# Shaping a minibinder for a bacterial hemerythrin HHE family protein

The starting design is a 74-residue minibinder that lays its third helix against a helical face of the target, a bacterial cation-binding hemerythrin HHE family protein. All structures and outcomes here are computed predictions, untested by experiment.

Target: MNSTLIFQEPTQAVVLGYAPMDDVHAEFADVIARAAACNDADFMSCLDEVIRHLRSHFEAEDAWMRASDFPPKDCHMQEHAAVLRSADEVCALPAERQVDVGRAFVRELADWFPGHADYLDSALAAWMCKRAHGGKPIVLHRREKSE

Starting binder: RIDFKAARSTFERLPAEEKVEFLKKFIEEIQAYIEESIRNNGGGDGEDVPEYFVFYNLFKFQYRIETAIEKARQ

Structure prediction before any mutation:
């Protein structure tokens, strides 16, 4: 019924309660929407904006995780790196193939993001919010996880 | 238990024509594990399920991209 309407899946995923993260997630939704809507003649410029946003987005989150010693940072950062390696593969294709595969990249990125946000970014946002409200994070006892 | 780091390294070293099938089989293995864990744990104590779902989500993304790349090369 309204799956093709103004429902913006990334917009729902970006509201996690940590304003710096919500800001970059809003930018993600914007660049994805522009790339999905643009014609083929403009697509390579739109794709470049998506990939540039991804690099900036993941670098900001990685920096927050490192600076705060976020306990699950290794897994989260590795997921960011894997997505960026796929972007590199798309960019390494011959130019005449990049539009078709690039459009698949944008679509699959949009499909991947809600799960990433729900399971990984939400934990980071909660962690950062506790720090921003004047307290050390006490939700996780990292030394006590034996696994 | 799935060694995701080893699987990623193996995937990255594979010839292009083998990447899609590797990911397909690996995704099926992850999905089977998640379903088994949910069935056995009732959703309460599946400590590994969030981790397996995160990797399922990532490998599904990679599978779809590698499939598109493979089709573009034909």
């Amino acid at each position: 019924m309204n799956s093709t309407l103004i429902f913006q899946e990334p917009t729902q995923a970006v509201v996690l309660g940590y304003a710096p993260m919500d800001d970059v997630h809003a930018e993600f939704a914007d660049v994805i929407a522009r790339a999905a809507a643009c014609n083929d003649a403009d697509f390579m410029s739109c794709l470049d904006e998506v990939i540039r946003h991804l690099r900036s987005h993941f670098e900001a989150e990685d920096a927050w995780m490192r600076a705060s010693d976020f306990p699950p940072k290794d897994c989260h950062m590795q997921e960011h790196a894997a997505v960026l390696r796929s972007a590199d593969e798309v960019c390494a294709l011959p130019a005449e193939r990049q539009v078709d595969v690039g459009r698949a990249f944008v679509r699959e990125l949009a499909d991947w993001f809600p799960g990433h946000a729900d399971y990984l970014d939400s934990a980071l946002a909660a962690w950062m919010c506790k720090r921003a409200h004047g307290g050390k994070p006490i939700v996780l006892h990292r030394r006590e996880k034996s696994e | 238990r799935i060694d995701f780091k080893a699987a990623r390294s193996t995937f990255e070293r594979l010839p292009a024509e083998e990447k899609v099938e590797f990911l397909k089989k690996f995704i099926e293995e992850i999905q089977a594990y998640i379903e088994e864990s949910i069935r056995n744990n009732g959703g309460g104590d599946g400590e590994d399920v969030p981790e397996y779902f995160v990797f399922y989500n990532l490998f599904k993304f990679q599978y779809r991209i590698e499939t598109a790349i493979e089709k573009a090369r034909q």

Binder Pro50, Phe53 and Val54 gather around target Tyr119. Further along, binder Phe61 nestles among mostly hydrophobic target residues, Arg64 pairs with target Glu108, and Ile69 and Ala72 reach target Leu93 and Arg97, respectively. The binder's first helix adds contacts through Arg8 and Glu12.

Each candidate makes one substitution in the reference, the best binder so far.

## Ala68→Tyr

Q: What does a large ring do at binder position 68?

A: Predicted affinity is about the same. Alanine grazes target Val101 and Ala104, while tyrosine rests against Ala104, apparently adding little. Ala68 stays.

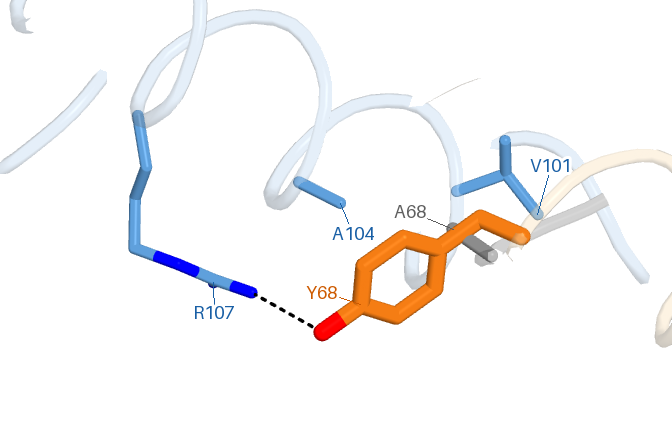
Ala68→Tyr near target Val101 and Ala104, with the old side chain gray, the new one orange and target residues blue. The close-ups each come from a single predicted structure, whose polar contacts are dashed; the discussion ignores those that don't recur across predictions.

## Phe61→Tyr

Q: How does adding a hydroxyl to binder Phe61 fare?

A: No real change is predicted. Phenylalanine contacts target Val83, Ser86, Phe105, Glu108, Leu109 and Trp112. Tyrosine loses Phe105 but hydrogen-bonds to Ser86, and neighboring contacts shift, perhaps an even trade. Phe61 stays.

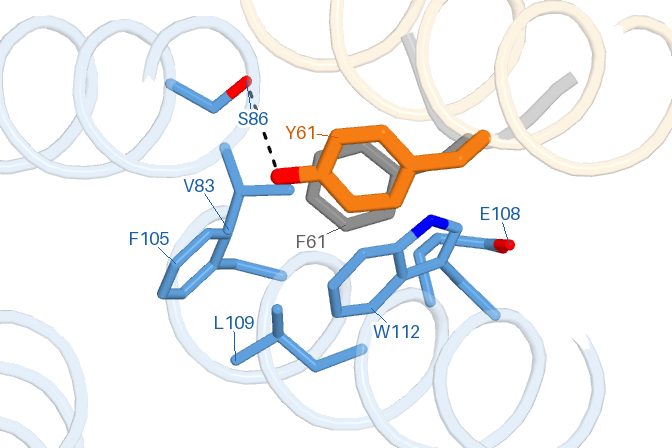
Phe61→Tyr among target Ser86, Phe105 and Trp112.

## Val54→Gly

Q: What follows from removing binder Val54's side chain?

A: Modelled affinity holds steady. Valine's packing against target Tyr119 and Leu120 disappears, and glycine merely brushes target Glu79. Binder Glu12 also loses its salt bridge to target Arg85. These contacts seem dispensable here, but the reference is unchanged.

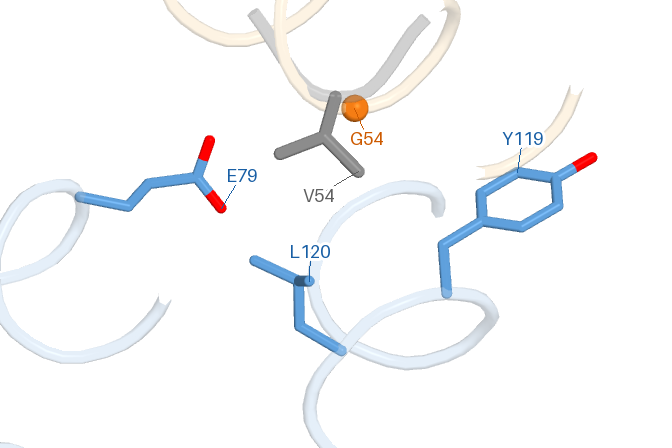
Val54→Gly beside target Glu79, Tyr119 and Leu120.

## Phe61→His

Q: What happens with histidine at binder position 61?

A: The result is a large predicted loss, with no reliable placement of the binder. A smaller, polar ring probably suits target Val83, Leu109 and Trp112 poorly.

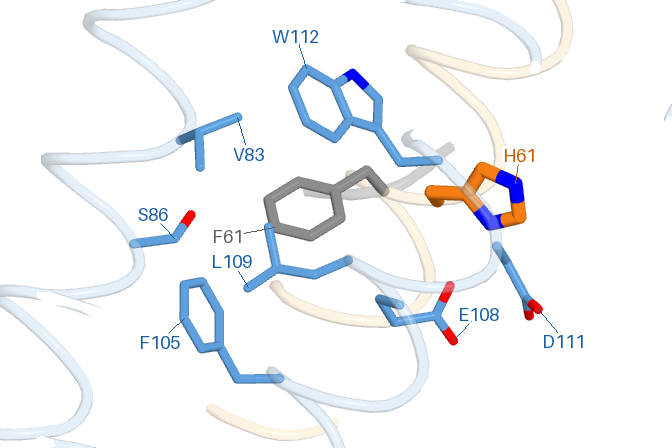
Phe61→His among target Val83, Leu109 and Trp112.

## Phe53→Trp

Q: How does a broader ring fare at binder position 53?

A: It is expected to enhance affinity. Phenylalanine leans on target Tyr119; tryptophan keeps that contact and reaches target Gly115. Glycine leaves the helix backbone exposed, which may offer the broad ring a resting surface. This candidate becomes the reference.

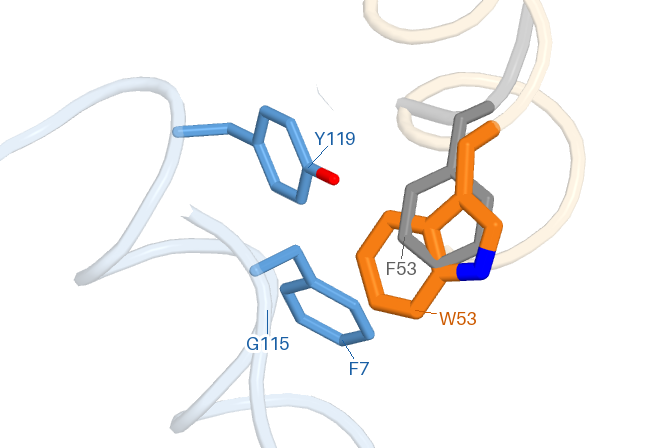
Phe53→Trp near target Gly115 and Tyr119.

## Ile65→Tyr

Q: What does tyrosine do in place of binder Ile65?

A: It brings a large predicted loss. Isoleucine fits against target Phe105 and Glu108, whereas the candidate has no dependable binding mode. The longer, rigid side chain may crowd this spot.

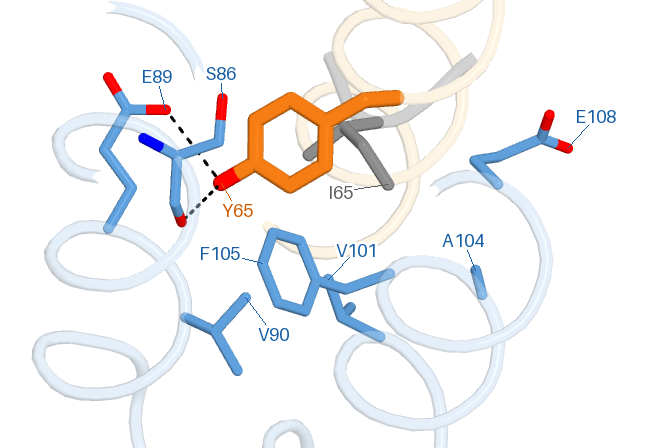
Ile65→Tyr near target Phe105 and Glu108.

## Glu28→Ala

Q: What comes of trimming Glu28 in the binder's second helix?

A: Affinity is expected to fall sharply, and the complex becomes uncertain. Glu28 has no consistent target contact, so the interface does not explain this. An effect on the binder's own fold is possible.

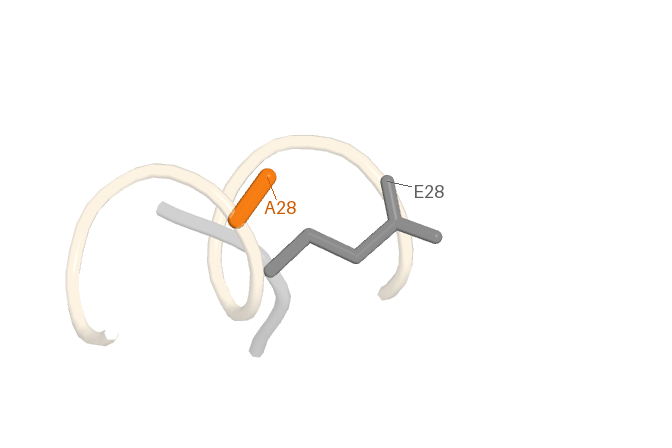
Glu28→Ala overlaid on the reference pose, with no target residue close enough to draw.

## Phe61→Arg

Q: How does a positive charge fare at binder position 61?

A: A large loss is predicted, and no convincing pose emerges. Although target Glu108 is nearby, burying a charge among phenylalanine's hydrophobic partners is probably costly.

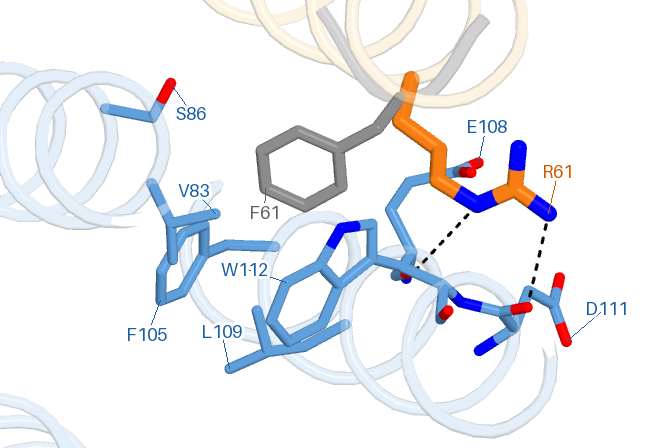
Phe61→Arg among target Phe105, Glu108 and Trp112.

## Phe61→Ile

Q: What about a hydrophobic, branched side chain at binder position 61?

A: This is expected to reduce affinity greatly, leaving the binder's placement unresolved. Hydrophobicity alone seems insufficient: isoleucine lacks the reach and flat face that phenylalanine presents to target Phe105 and Trp112.

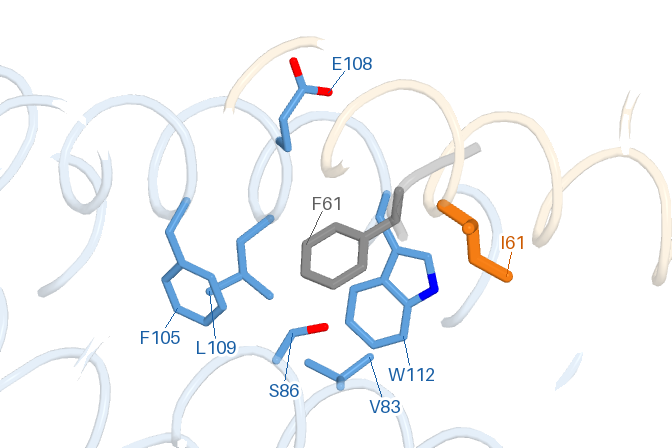
Phe61→Ile overlaid on the reference pose, near target Phe105 and Trp112.

## Ile69→Ala

Q: What does shortening binder Ile69 do?

A: Predicted affinity drops steeply, with no trustworthy pose. Isoleucine lies against target Glu89 and Leu93, and alanine is probably too short to secure this end of the helix.

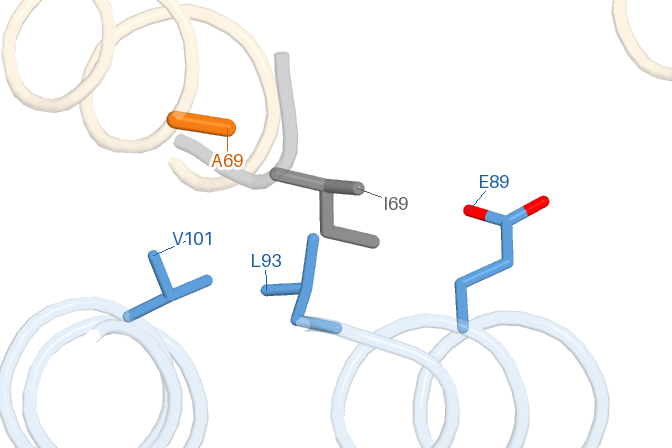
Ile69→Ala near target Glu89 and Leu93.

## Phe61→Ala

Q: What happens when binder Phe61 is cut back to a methyl group?

A: The outcome is a large predicted loss and an uncertain complex. Removing the ring presumably leaves a hollow between target Val83, Phe105, Leu109 and Trp112.

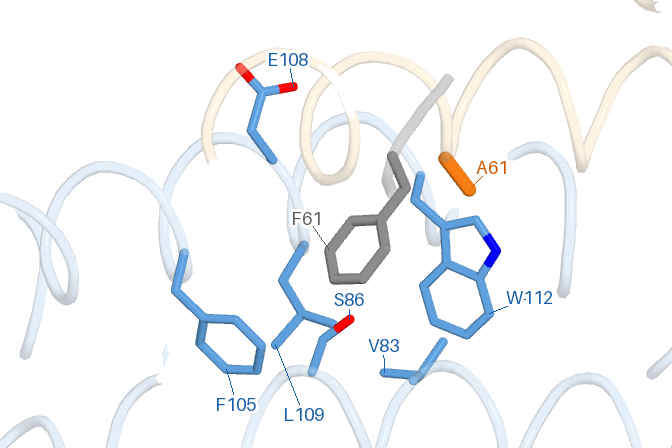
Phe61→Ala overlaid on the reference pose, among target Val83, Leu109 and Trp112.

## Arg64→Asn

Q: How does a neutral amide compare with binder Arg64?

A: It is expected to reduce affinity. Asparagine still touches target Glu108, but a hydrogen bond replaces the salt bridge. Binder Trp53 also loses target Tyr119, and binder Asn57 loses its hydrogen bond to target Trp112's backbone, so charge may be only part of the cause. Arg64 stays.

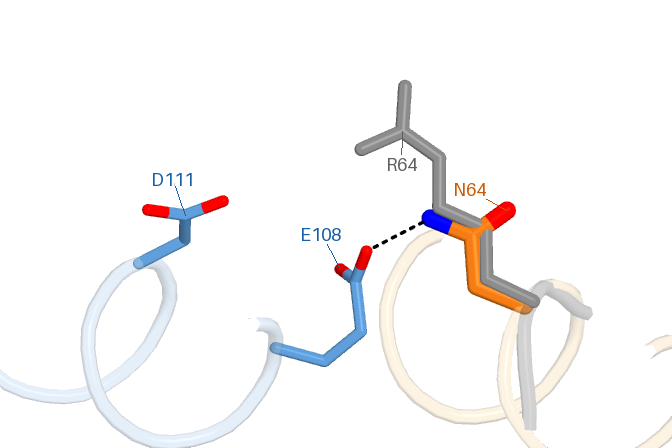
Arg64→Asn near target Glu108 and Asp111.

## Glu51→Ile

Q: What does exchanging acidic for hydrophobic do at binder position 51?

A: It gives a predicted gain. Glutamate has no lasting target contact, and isoleucine only skims target Cys75. Meanwhile, binder Arg8 stops packing against target Gln78, and binder Trp53 against target Tyr119. These contacts hardly explain the gain, though shedding a negative charge near target Glu79 might help. This is the new reference.

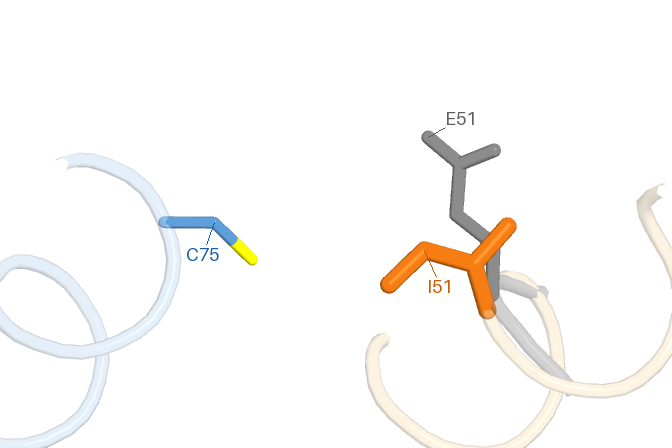
Glu51→Ile beside target Cys75.

## Trp53→Lys

Q: How does lysine fare at binder position 53?

A: Another gain is predicted. Neither tryptophan, in the current reference, nor lysine holds a steady target contact, leaving the cause unclear. With Ile51 present the ring seems unnecessary, and lysine may better suit an exposed position. Lys53 is carried forward.

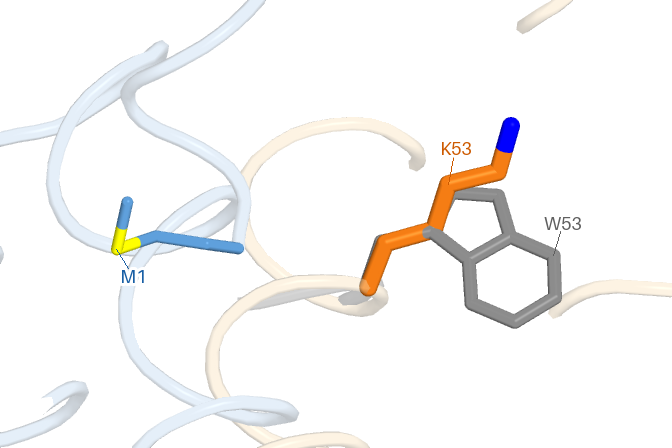
Trp53→Lys with target Met1.

## Val54→Ser

Q: What does a small polar side chain do at binder position 54?

A: It produces a large predicted loss. Serine hydrogen-bonds to target Glu79 and keeps Tyr119 but loses Leu120, while binder Lys53 displaces Ile51 as a partner of Tyr119. Since glycine was tolerated in an earlier reference, lost bulk alone is a doubtful explanation; the hydroxyl or the changed neighbors may matter.

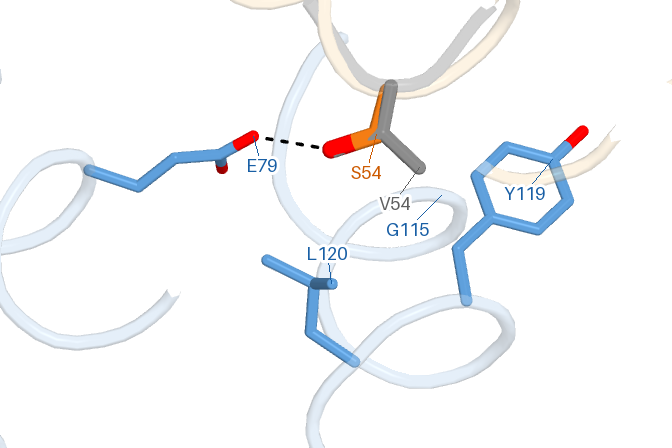
Val54→Ser among target Glu79, Tyr119 and Leu120.

## Glu12→Gln

Q: What follows from neutralizing binder Glu12?

A: Computed affinity is essentially unchanged. The salt bridge to target Arg85 gives way to faint contact with Gln78 and Arg85, suggesting that the pair contributes little. Glu12 stays.

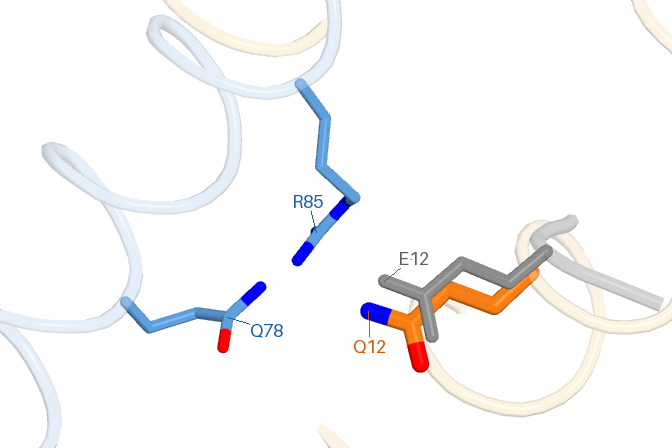
Glu12→Gln near target Gln78 and Arg85.

## Phe61→Lys

Q: How does lysine compare with binder Phe61?

A: It is expected to reduce affinity severely, and no credible pose remains. Like arginine, it would put a flexible, charged side chain where the target appears to favor a ring.

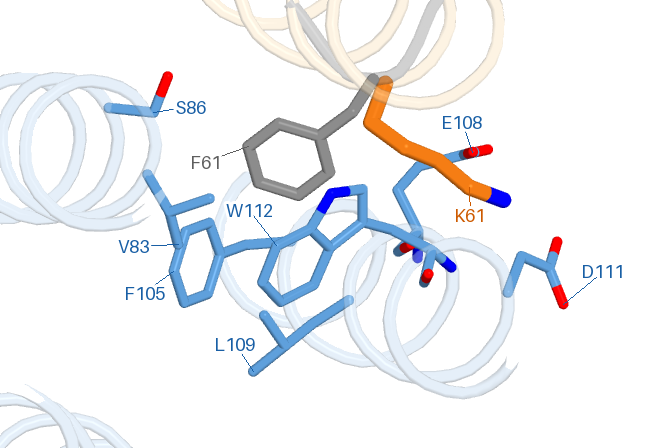
Phe61→Lys overlaid on the reference pose, near target Phe105, Glu108 and Trp112.

## Val54→Tyr

Q: What does a large aromatic do at binder position 54?

A: A large loss is predicted, despite added contacts. Tyrosine keeps target Tyr119 and Leu120 and hydrogen-bonds to Glu79. Binder Asn57 and Lys60 engage target Trp112 and Asp111, respectively, while binder Phe55 leaves target Cys75. Serine also bonded to Glu79, hinting that a hydroxyl here does not repay the cost of shedding water.

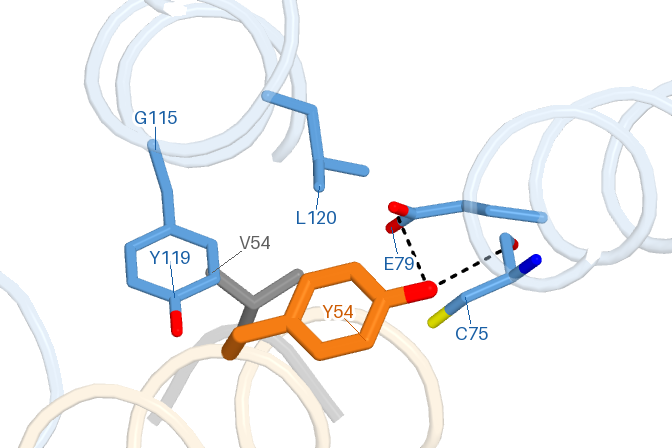
Val54→Tyr among target Cys75, Glu79, Tyr119 and Leu120.

## Glu12→Arg

Q: What happens when the charge at binder position 12 is reversed?

A: Neither gain nor loss is predicted. Arginine lies against target Arg85, replacing a salt bridge with like charges, while binder Lys19 pairs with target Glu89, possibly compensating. The reference stands.

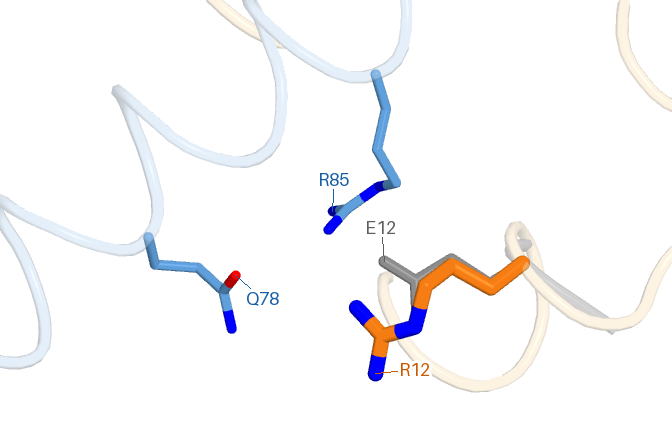
Glu12→Arg near target Gln78 and Arg85.

## What this target wants

The best design carries Glu51→Ile + Phe53→Lys, the latter reached through tryptophan. Together they give a large predicted gain over the start, with a confidently modelled interface in which binder Ile51 rests against target Tyr119.

Final binder: RIDFKAARSTFERLPAEEKVEFLKKFIEEIQAYIEESIRNNGGGDGEDVPIYKVFYNLFKFQYRIETAIEKARQ

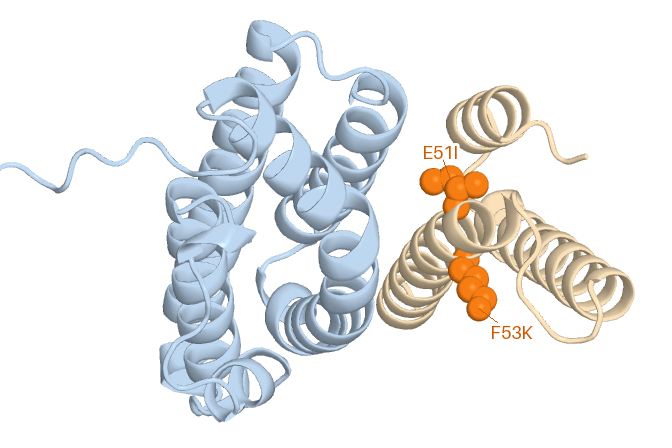
The final complex, with the target pale blue, the binder pale orange and side chains that differ from the start as orange spheres.

The predictions favor an interface carried by the binder's third helix. Position 61 needs a six-membered aromatic ring, phenylalanine or tyrosine, in the pocket around target Phe105 and Trp112. Isoleucine suits position 65, against target Phe105, and position 69, against target Leu93. Arginine is preferred at 64, beside target Glu108. Near target Tyr119, the favored combination is isoleucine at 51, lysine at 53 and valine at 54. Positions 12 and 68 tolerate the substitutions tried.

The predictions argue against small, branched or charged residues or histidine at 61, tyrosine at 65, alanine at 69, and serine or tyrosine at 54. They also favor keeping Glu28, even though it lies away from the interface.